Mutations in a minibinder against a DUF4942 domain-containing protein

The target was a DUF4942 domain-containing protein from Enterobacteriaceae.

Target sequence: MDNVISTFQHLHASKNETFVTGIIDVFRKLSWDYKTNNPCRLGKKIILEGVLSINVSRNRYASVRTNAQNWINDLARAFCLIDKKNVPDSRIAEGSQYRDFINLNSYTLNGVFTCEWFTIKSFWKGSAHVTFTRPDLVDKINEIVASRYPDALPSRV

Starting binder sequence: SRIIRVLREFVKEFGKVINDPELLASYFEDLLDRVLLDNDVDEDDEEIQRKAREIKEAFLKKVKERQ

Here is the predicted structure of the unmutated complex.
Amino acid sequence: MDNVISTFQHLHASKNETFVTGIIDVFRKLSWDYKTNNPCRLGKKIILEGVLSINVSRNRYASVRTNAQNWINDLARAFCLIDKKNVPDSRIAEGSQYRDFINLNSYTLNGVFTCEWFTIKSFWKGSAHVTFTRPDLVDKINEIVASRYPDALPSRV
Amino acid sequence: SRIIRVLREFVKEFGKVINDPELLASYFEDLLDRVLLDNDVDEDDEEIQRKAREIKEAFLKKVKERQ
């Protein structure tokens, strides 16, 4: 498991096609424009749907869906690679940290999860609002996407 | 005036299904932020952020008045 994460770190250093494609794939999932079948340009904030499973049986409480946890891990991994930092084990990475944060706040959804790359505010609708805190890295990601999908990004900068 | 109408309609429609003021406020905040994002509103603009906070506060007041 740890060796897989180390391999992604080395892919960035190698200047190969696999790194660029992996970055685009992560952000395609997060900012996909279903009408054009291409990724959209990332702004300073994105809204993720279907992040939380909301149970209302006896008391309302929330939990993080596994696919959302994985998406958040992948997002943080992309920032780690672009910033040339070590990628943590997926079990302790930012998506897993977010899951733990929600577990501690599952009945209130109070507070904002914070890590180096972004913050996440969670809503009872099951959505999460991700605000990026490293605009320099967001700019780098958008440049990578633009190099592969010149027609996919909106004109707004 | 337009904002007050929007707030009143939201409370009317979603208040029929959602009787918990905290839950209703969470749904509204999500919707407001989505509308701002969909219309490319500059989230770093301090005046825009101030207005958004004012709208959220006005909404919470309307929800409290309903109780």

All structures and binding outcomes described here were predicted computationally, and none was measured.

The binder bearing L23I was predicted to outperform the starting design by a wide margin. In the binder's second helix, Leu23 had rested against target Arg60 and Trp124. Ile23 kept both and also reached Val56, so its branched shape may have fitted this patch better. The pose shifted too: binder Glu22 settled against target Arg60, and binder Asp33 traded its salt bridge from target Lys45 to Lys121. This variant became the baseline.

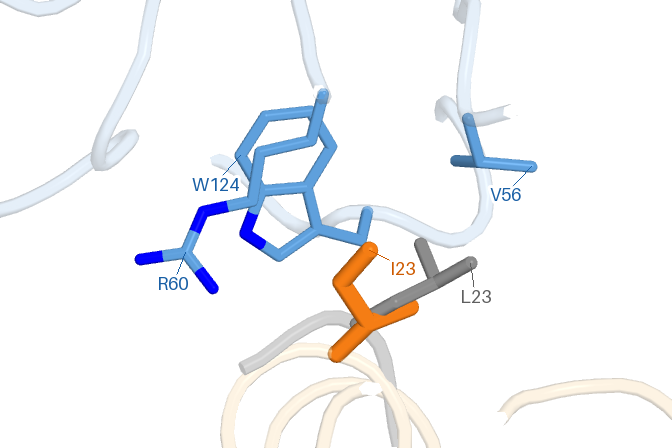
L23I beside target Val56, Arg60 and Trp124, with the old side chain in gray, the new one in orange and target residues in blue. The close-ups each come from a single predicted structure, whose polar contacts are dashed; the text counts only contacts that most of the models share.

The V6I variant was predicted to bind more avidly than the baseline. Neither residue at this first-helix position made lasting contact with the target, so any benefit was probably indirect, perhaps through packing within the binder. Elsewhere, binder Asp33 returned from target Lys121 to Lys45 and regained a hydrogen bond to His129, while binder Asp42 and Asp44 lost salt bridges to target Lys44. V6I was carried forward.

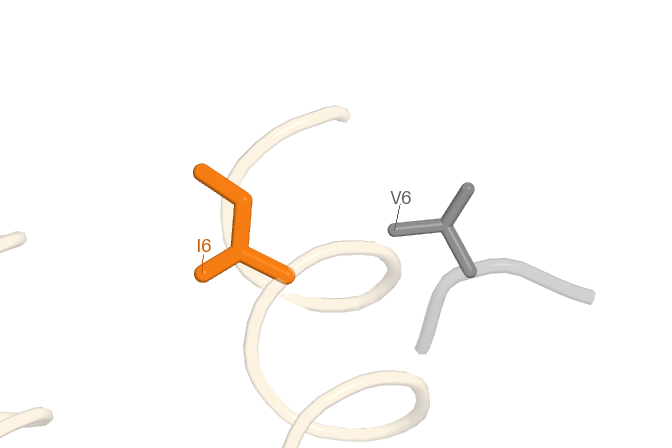
V6I, with no target residue near enough to be drawn.

Given Y27W, the binder was expected to bind worse. Tyr27, in the second helix, had lain against target Trp124 and Lys125, and the larger indole found the same partners. Binder Asp33 lost its hydrogen bond to target His129, although contacts appeared with target Phe123, Lys44 and Lys45. The ring may have disturbed the neighboring polar contacts in this background. The baseline kept Tyr27.

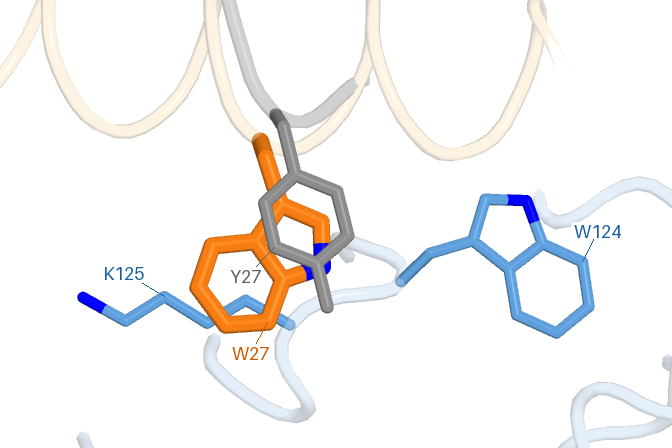
Y27W with target Trp124 and Lys125.

The predicted takeaway for E22F was that binding held steady. Binder Glu22 had formed a salt bridge with target Arg60. Phenylalanine gave up the charge pairing, but still leaned on Arg60 and added contact with target Thr108 and Trp124. The extra packing plausibly offset the lost salt bridge, and the mutation was not kept.

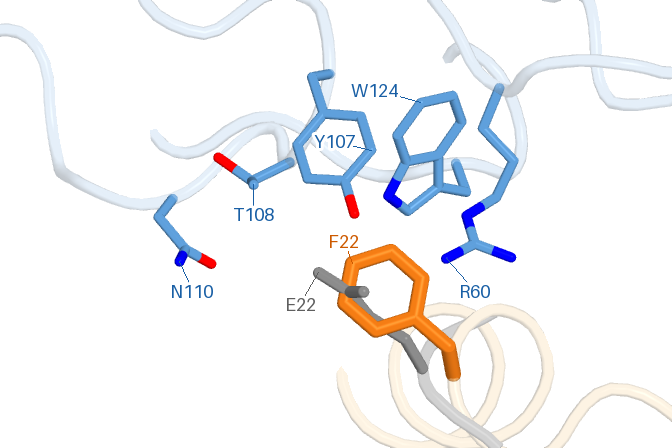
E22F with target Arg60, Tyr107, Thr108, Asn110 and Trp124.

The binder bearing I23P was predicted to fall far short of the baseline. Ile23 had filled the patch formed by target Val56, Arg60 and Trp124, and with proline no reliable binding arrangement emerged. Proline offers less nonpolar reach and lacks the backbone NH used in helical hydrogen bonds, so it may have harmed both the contact and the helix presenting it. Ile23 stayed.

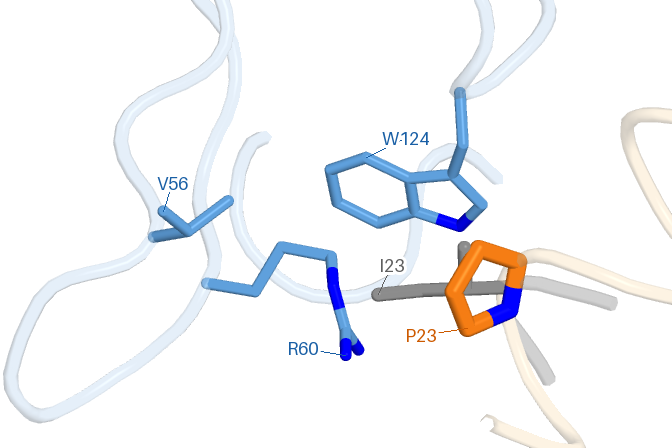
I23P with target Val56, Arg60 and Trp124.

The D20E/Y27E/E29M/R34V variant was predicted to bind far less avidly than the baseline, and could not be placed on the target with confidence. Binder Asp20, in a loop, had paired with target Arg60, while Glu29 had only grazed target Phe123. Y27E removed the ring lying against target Trp124 and Lys125. R34V removed a long, positive side chain that had touched target Ile47 and paired with Glu49. Those losses looked the likeliest causes, but none was tested alone, and the set was dropped.

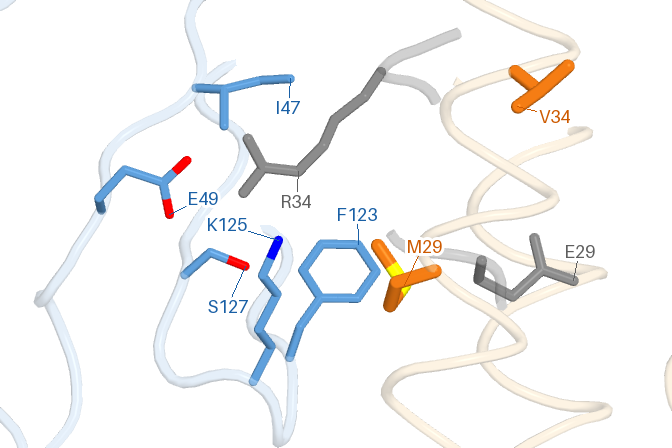
R34V and E29M with target Ile47, Glu49, Phe123, Lys125 and Ser127.

With E46P, the binder was expected to bind much worse. Position 46, in the third helix, stayed clear of the target as either residue. The pose nevertheless shifted, binder Asp33 lost its hydrogen bond to target His129, and binder Lys56 came near the similarly charged target Lys121. A new salt bridge from binder Asp44 to target Lys44 did not appear to compensate. Proline may have altered how the helices sat together, and it was not kept.

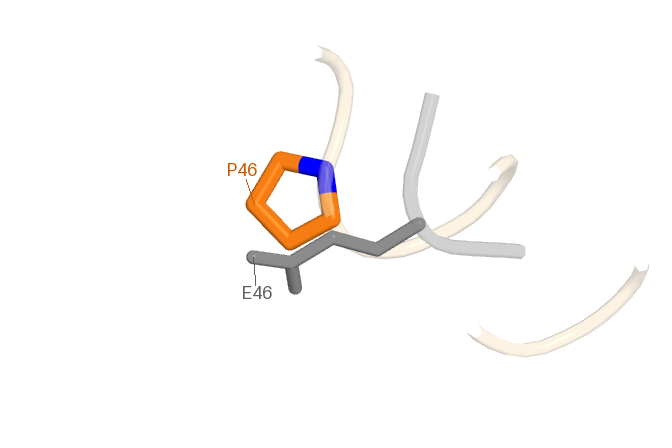
E46P, with no target residue within drawing range.

For S26F/D33S/R34K, the prediction was that binding deteriorated sharply, with no dependable complex. Binder Ser26 had hydrogen bonded to the backbone of target Trp124, which a bulky phenyl side chain cannot do. Binder Asp33 had engaged target Lys45 and His129, and serine lacked its charge. Lysine kept the charge of binder Arg34, but perhaps not its fit against target Ile47 and Glu49. These effects could not be separated, and the baseline stood.

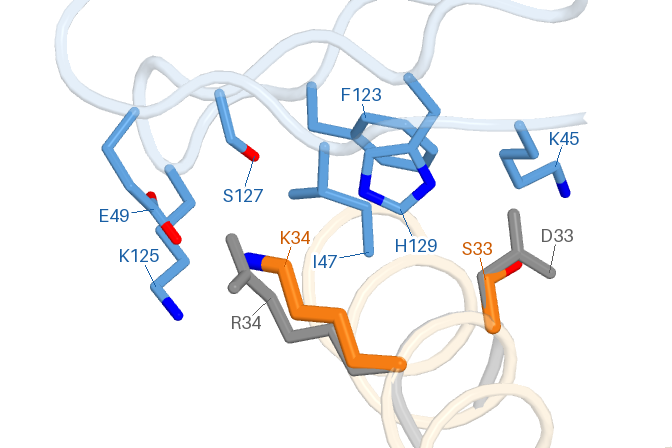
D33S and R34K with target Lys45, Ile47, Glu49, Phe123, Lys125, Ser127 and His129.

The binder bearing Y27W/D30E/D33E was predicted to outperform the baseline. Binder Glu30 preserved what Asp30 had done: a salt bridge to target Lys125, hydrogen bonds to Ser127 and His129, and packing against Phe123 and His129. It also lay along Lys125. Binder Glu33 bridged both target Lys45 and Lys121, where Asp33 had paired only with Lys45, and kept the hydrogen bond to His129. Binder Trp27 touched Lys125 but no longer Trp124.

Since Y27W alone had been unfavorable, the longer acids seemed the likelier source of the gain, their extra methylene helping them reach the lysines. The tryptophan may also have behaved differently beside them. All three mutations entered the baseline.

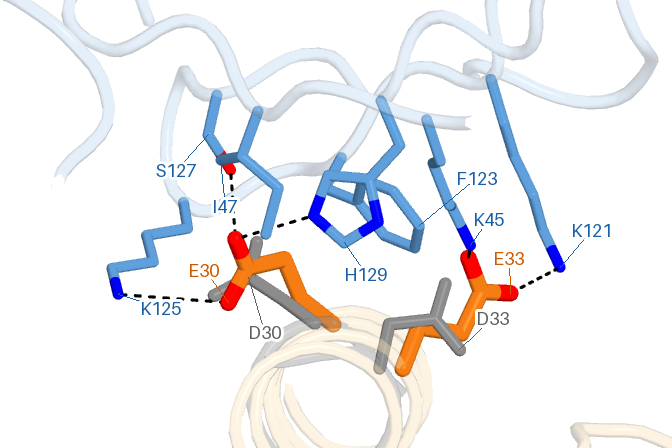
D30E and D33E with target Lys45, Ile47, Lys121, Phe123, Lys125, Ser127 and His129.

The L32K variant was predicted to bind about as well as the baseline. Although position 32 lay in the helix that carried the interface, neither leucine nor lysine engaged the target steadily. That probably explained why a charge was tolerated there. Leu32 was retained.

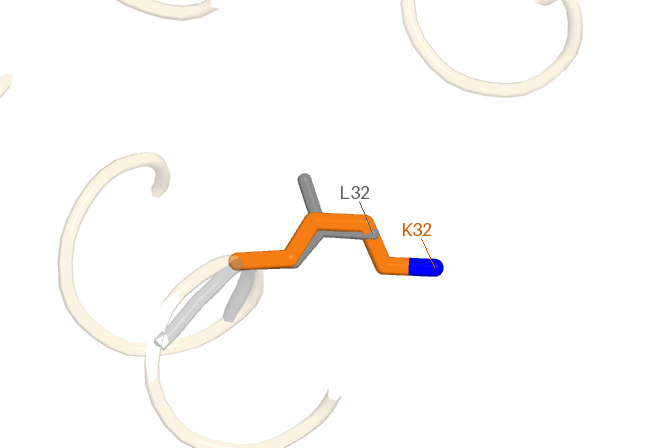
L32K, with no target residue close enough to show.

Given E29K/E30K/R34Q/D38E, the binder was expected to bind far worse, and its position on the target became uncertain. E30K put a positive charge where an acid had paired with target Lys125 and accepted hydrogen bonds from Ser127 and His129. E29K added another beside target Phe123, and R34Q removed the charge that had paired with target Glu49. D38E lengthened a residue touching target Thr36. Repulsion from the lysine-rich surface was a plausible, unisolated cause. The variant was discarded.

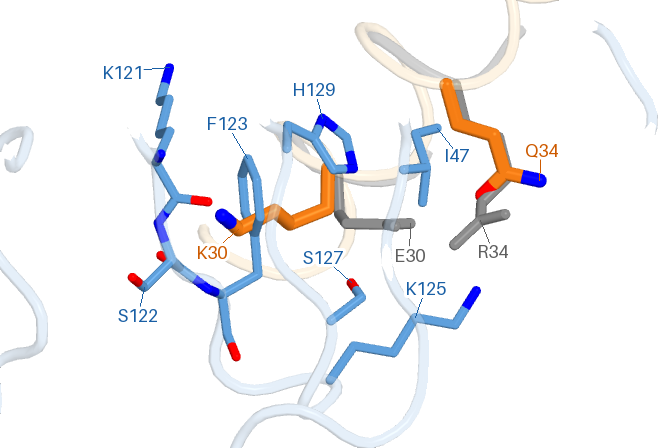
E30K and R34Q with target Ile47, Lys121, Ser122, Phe123, Lys125, Ser127 and His129.

The predicted result of W27D/E29I/E30A/E33Q was a steep decline in binding, again without a trustworthy pose. E30A and E33Q removed the binder charges that had paired with target Lys125, Lys45 and Lys121. W27D took away the ring against Lys125, while E29I altered a marginal contact with target Phe123. The new acid at 27 did not rescue the combination, suggesting that the placement of charge mattered. Nothing was carried forward.

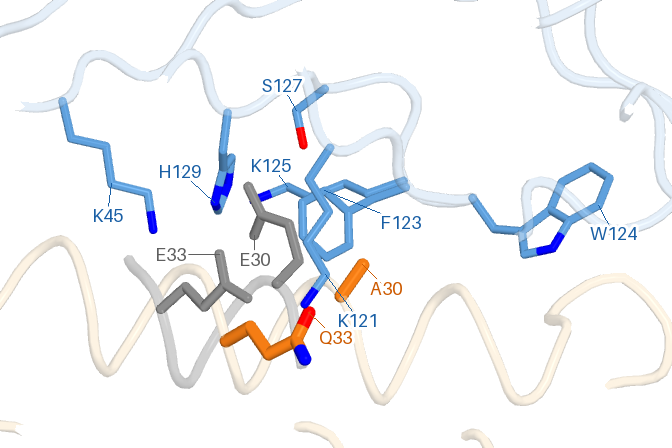
E30A and E33Q with target Lys45, Lys121, Phe123, Trp124, Lys125, Ser127 and His129.

The binder bearing E22D/E29I/L37V was predicted to underperform the baseline badly. It adopted a different pose, in which none of the mutated residues held a target contact. Binder Glu22 had paired with target Arg60, Glu29 had brushed Phe123, and Leu37 had rested on Lys45 and Ile47. Shortening side chains at both ends of the interface may have loosened it, and the β-branched residues may have weakened the helix. The baseline was unchanged.

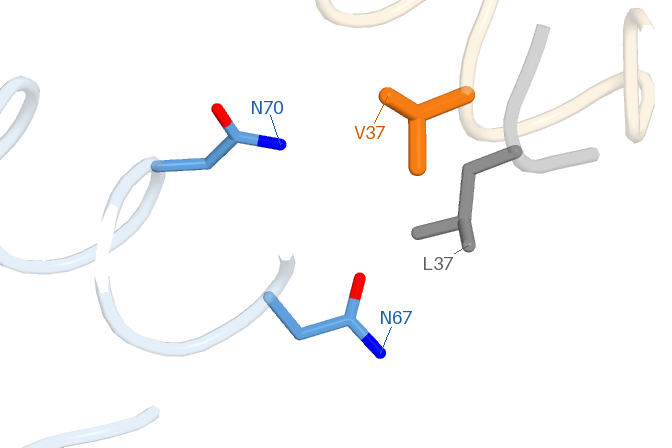
L37V with target Asn67 and Asn70.

The S26V/E30D/D38N variant was predicted to bind much less avidly, and yielded no convincing complex. Valine lacked the hydroxyl that binder Ser26 had offered to the target Trp124 backbone, and D38N neutralized the residue touching target Thr36. E30D shortened the acid facing target Lys125, Ser127 and His129. Aspartate had served there in earlier baselines, which pointed toward S26V without proving it responsible. The set was rejected.

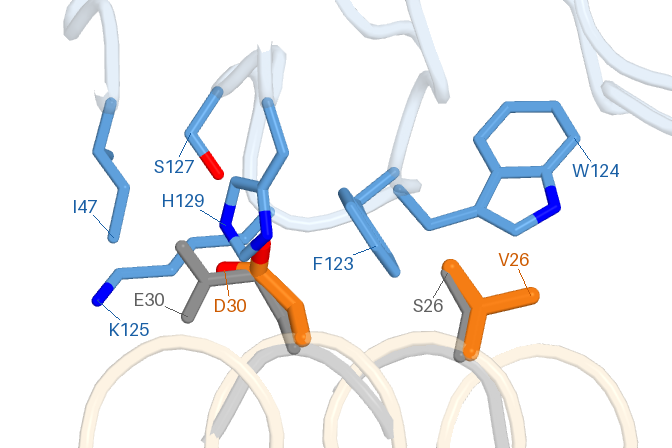
E30D and S26V with target Ile47, Phe123, Trp124, Lys125, Ser127 and His129.

With D40G, the binder was expected to bind worse. This loop position had no persistent target contact before or after. The pose shifted, bringing binder Ile3, Ile6 and Phe10 against target Val26, Gly22 and Phe19, respectively. Glycine may have loosened the loop, and the new nonpolar contacts did not make for a better design overall. Asp40 stayed.

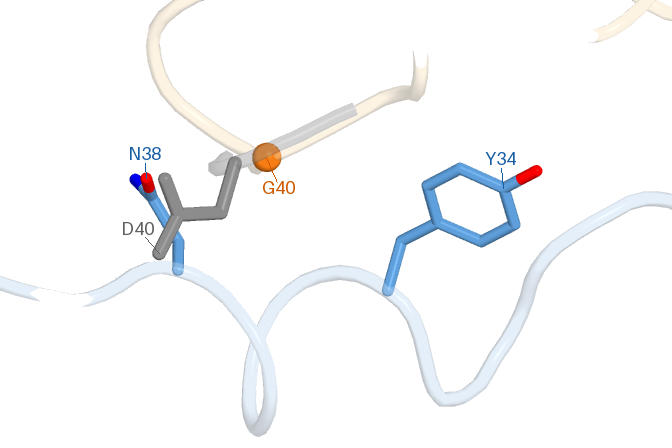
D40G with target Tyr34 and Asn38.

For F14E/E29D/D38E/F59A, the prediction was that binding improved. Binder positions 14 and 59, in the first and third helices, were away from the target before and after. Binder Asp29 skimmed target Phe123 as Glu29 had, and Glu38 gave up the contact of Asp38 with target Thr36. These contacts did not explain the gain, and no single mutation could be credited. All four were kept.

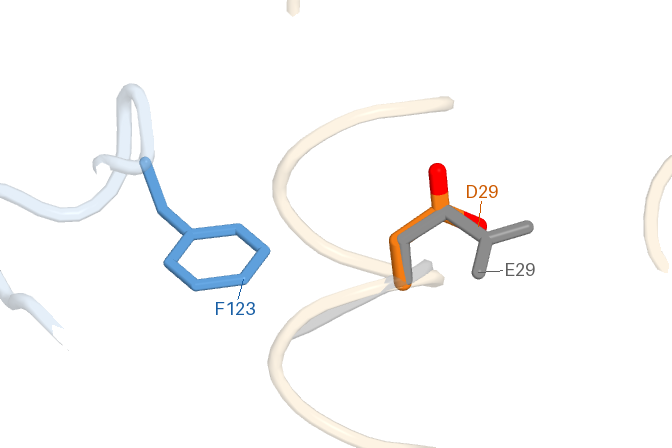
E29D with target Phe123.

That variant was the best overall, with a confidently modelled interface and predicted binding far better than the start. It carried V6I/F14E/L23I/Y27W/E29D/D30E/D33E/D38E/F59A.

Final binder sequence: SRIIRILREFVKEEGKVINDPEILASWFDELLERVLLENDVDEDDEEIQRKAREIKEAALKKVKERQ

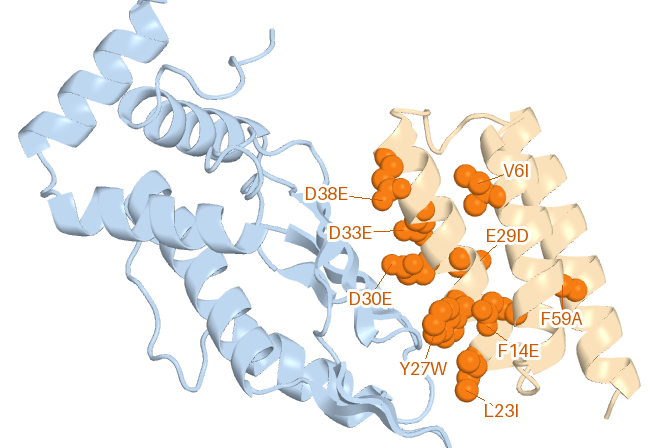
The final complex, with the target in pale blue, the binder in pale orange and side chains differing from the start as orange spheres.

The predictions favored a binder whose second helix presented nonpolar contacts near each end and acids in the middle. Isoleucine at binder position 23, against target Val56, Arg60 and Trp124, was the clearest single gain. Ser26 supplied a small hydrogen-bonding group for the Trp124 backbone, and an aromatic residue at 27 covered Trp124 and Lys125, with tryptophan favored only in combination. Glutamates at 30 and 33 suited target Lys45, Lys121, Lys125, Ser127 and His129. Binder Arg34 paired with target Glu49 despite the nearby Lys125, and Leu37 covered target Lys45 and Ile47. At the edges, binder Asp20 and Glu22 met target Arg60, and Glu43 met Lys45. Position 22 also tolerated phenylalanine, and 32 tolerated lysine.

The predictions disfavored proline at 23 or 46 and glycine at 40. They also disfavored every combination that neutralized or reversed the acids at 30 or 33, put an acid at 27, or replaced Ser26, Arg34 or Leu37, although those changes were never tested singly.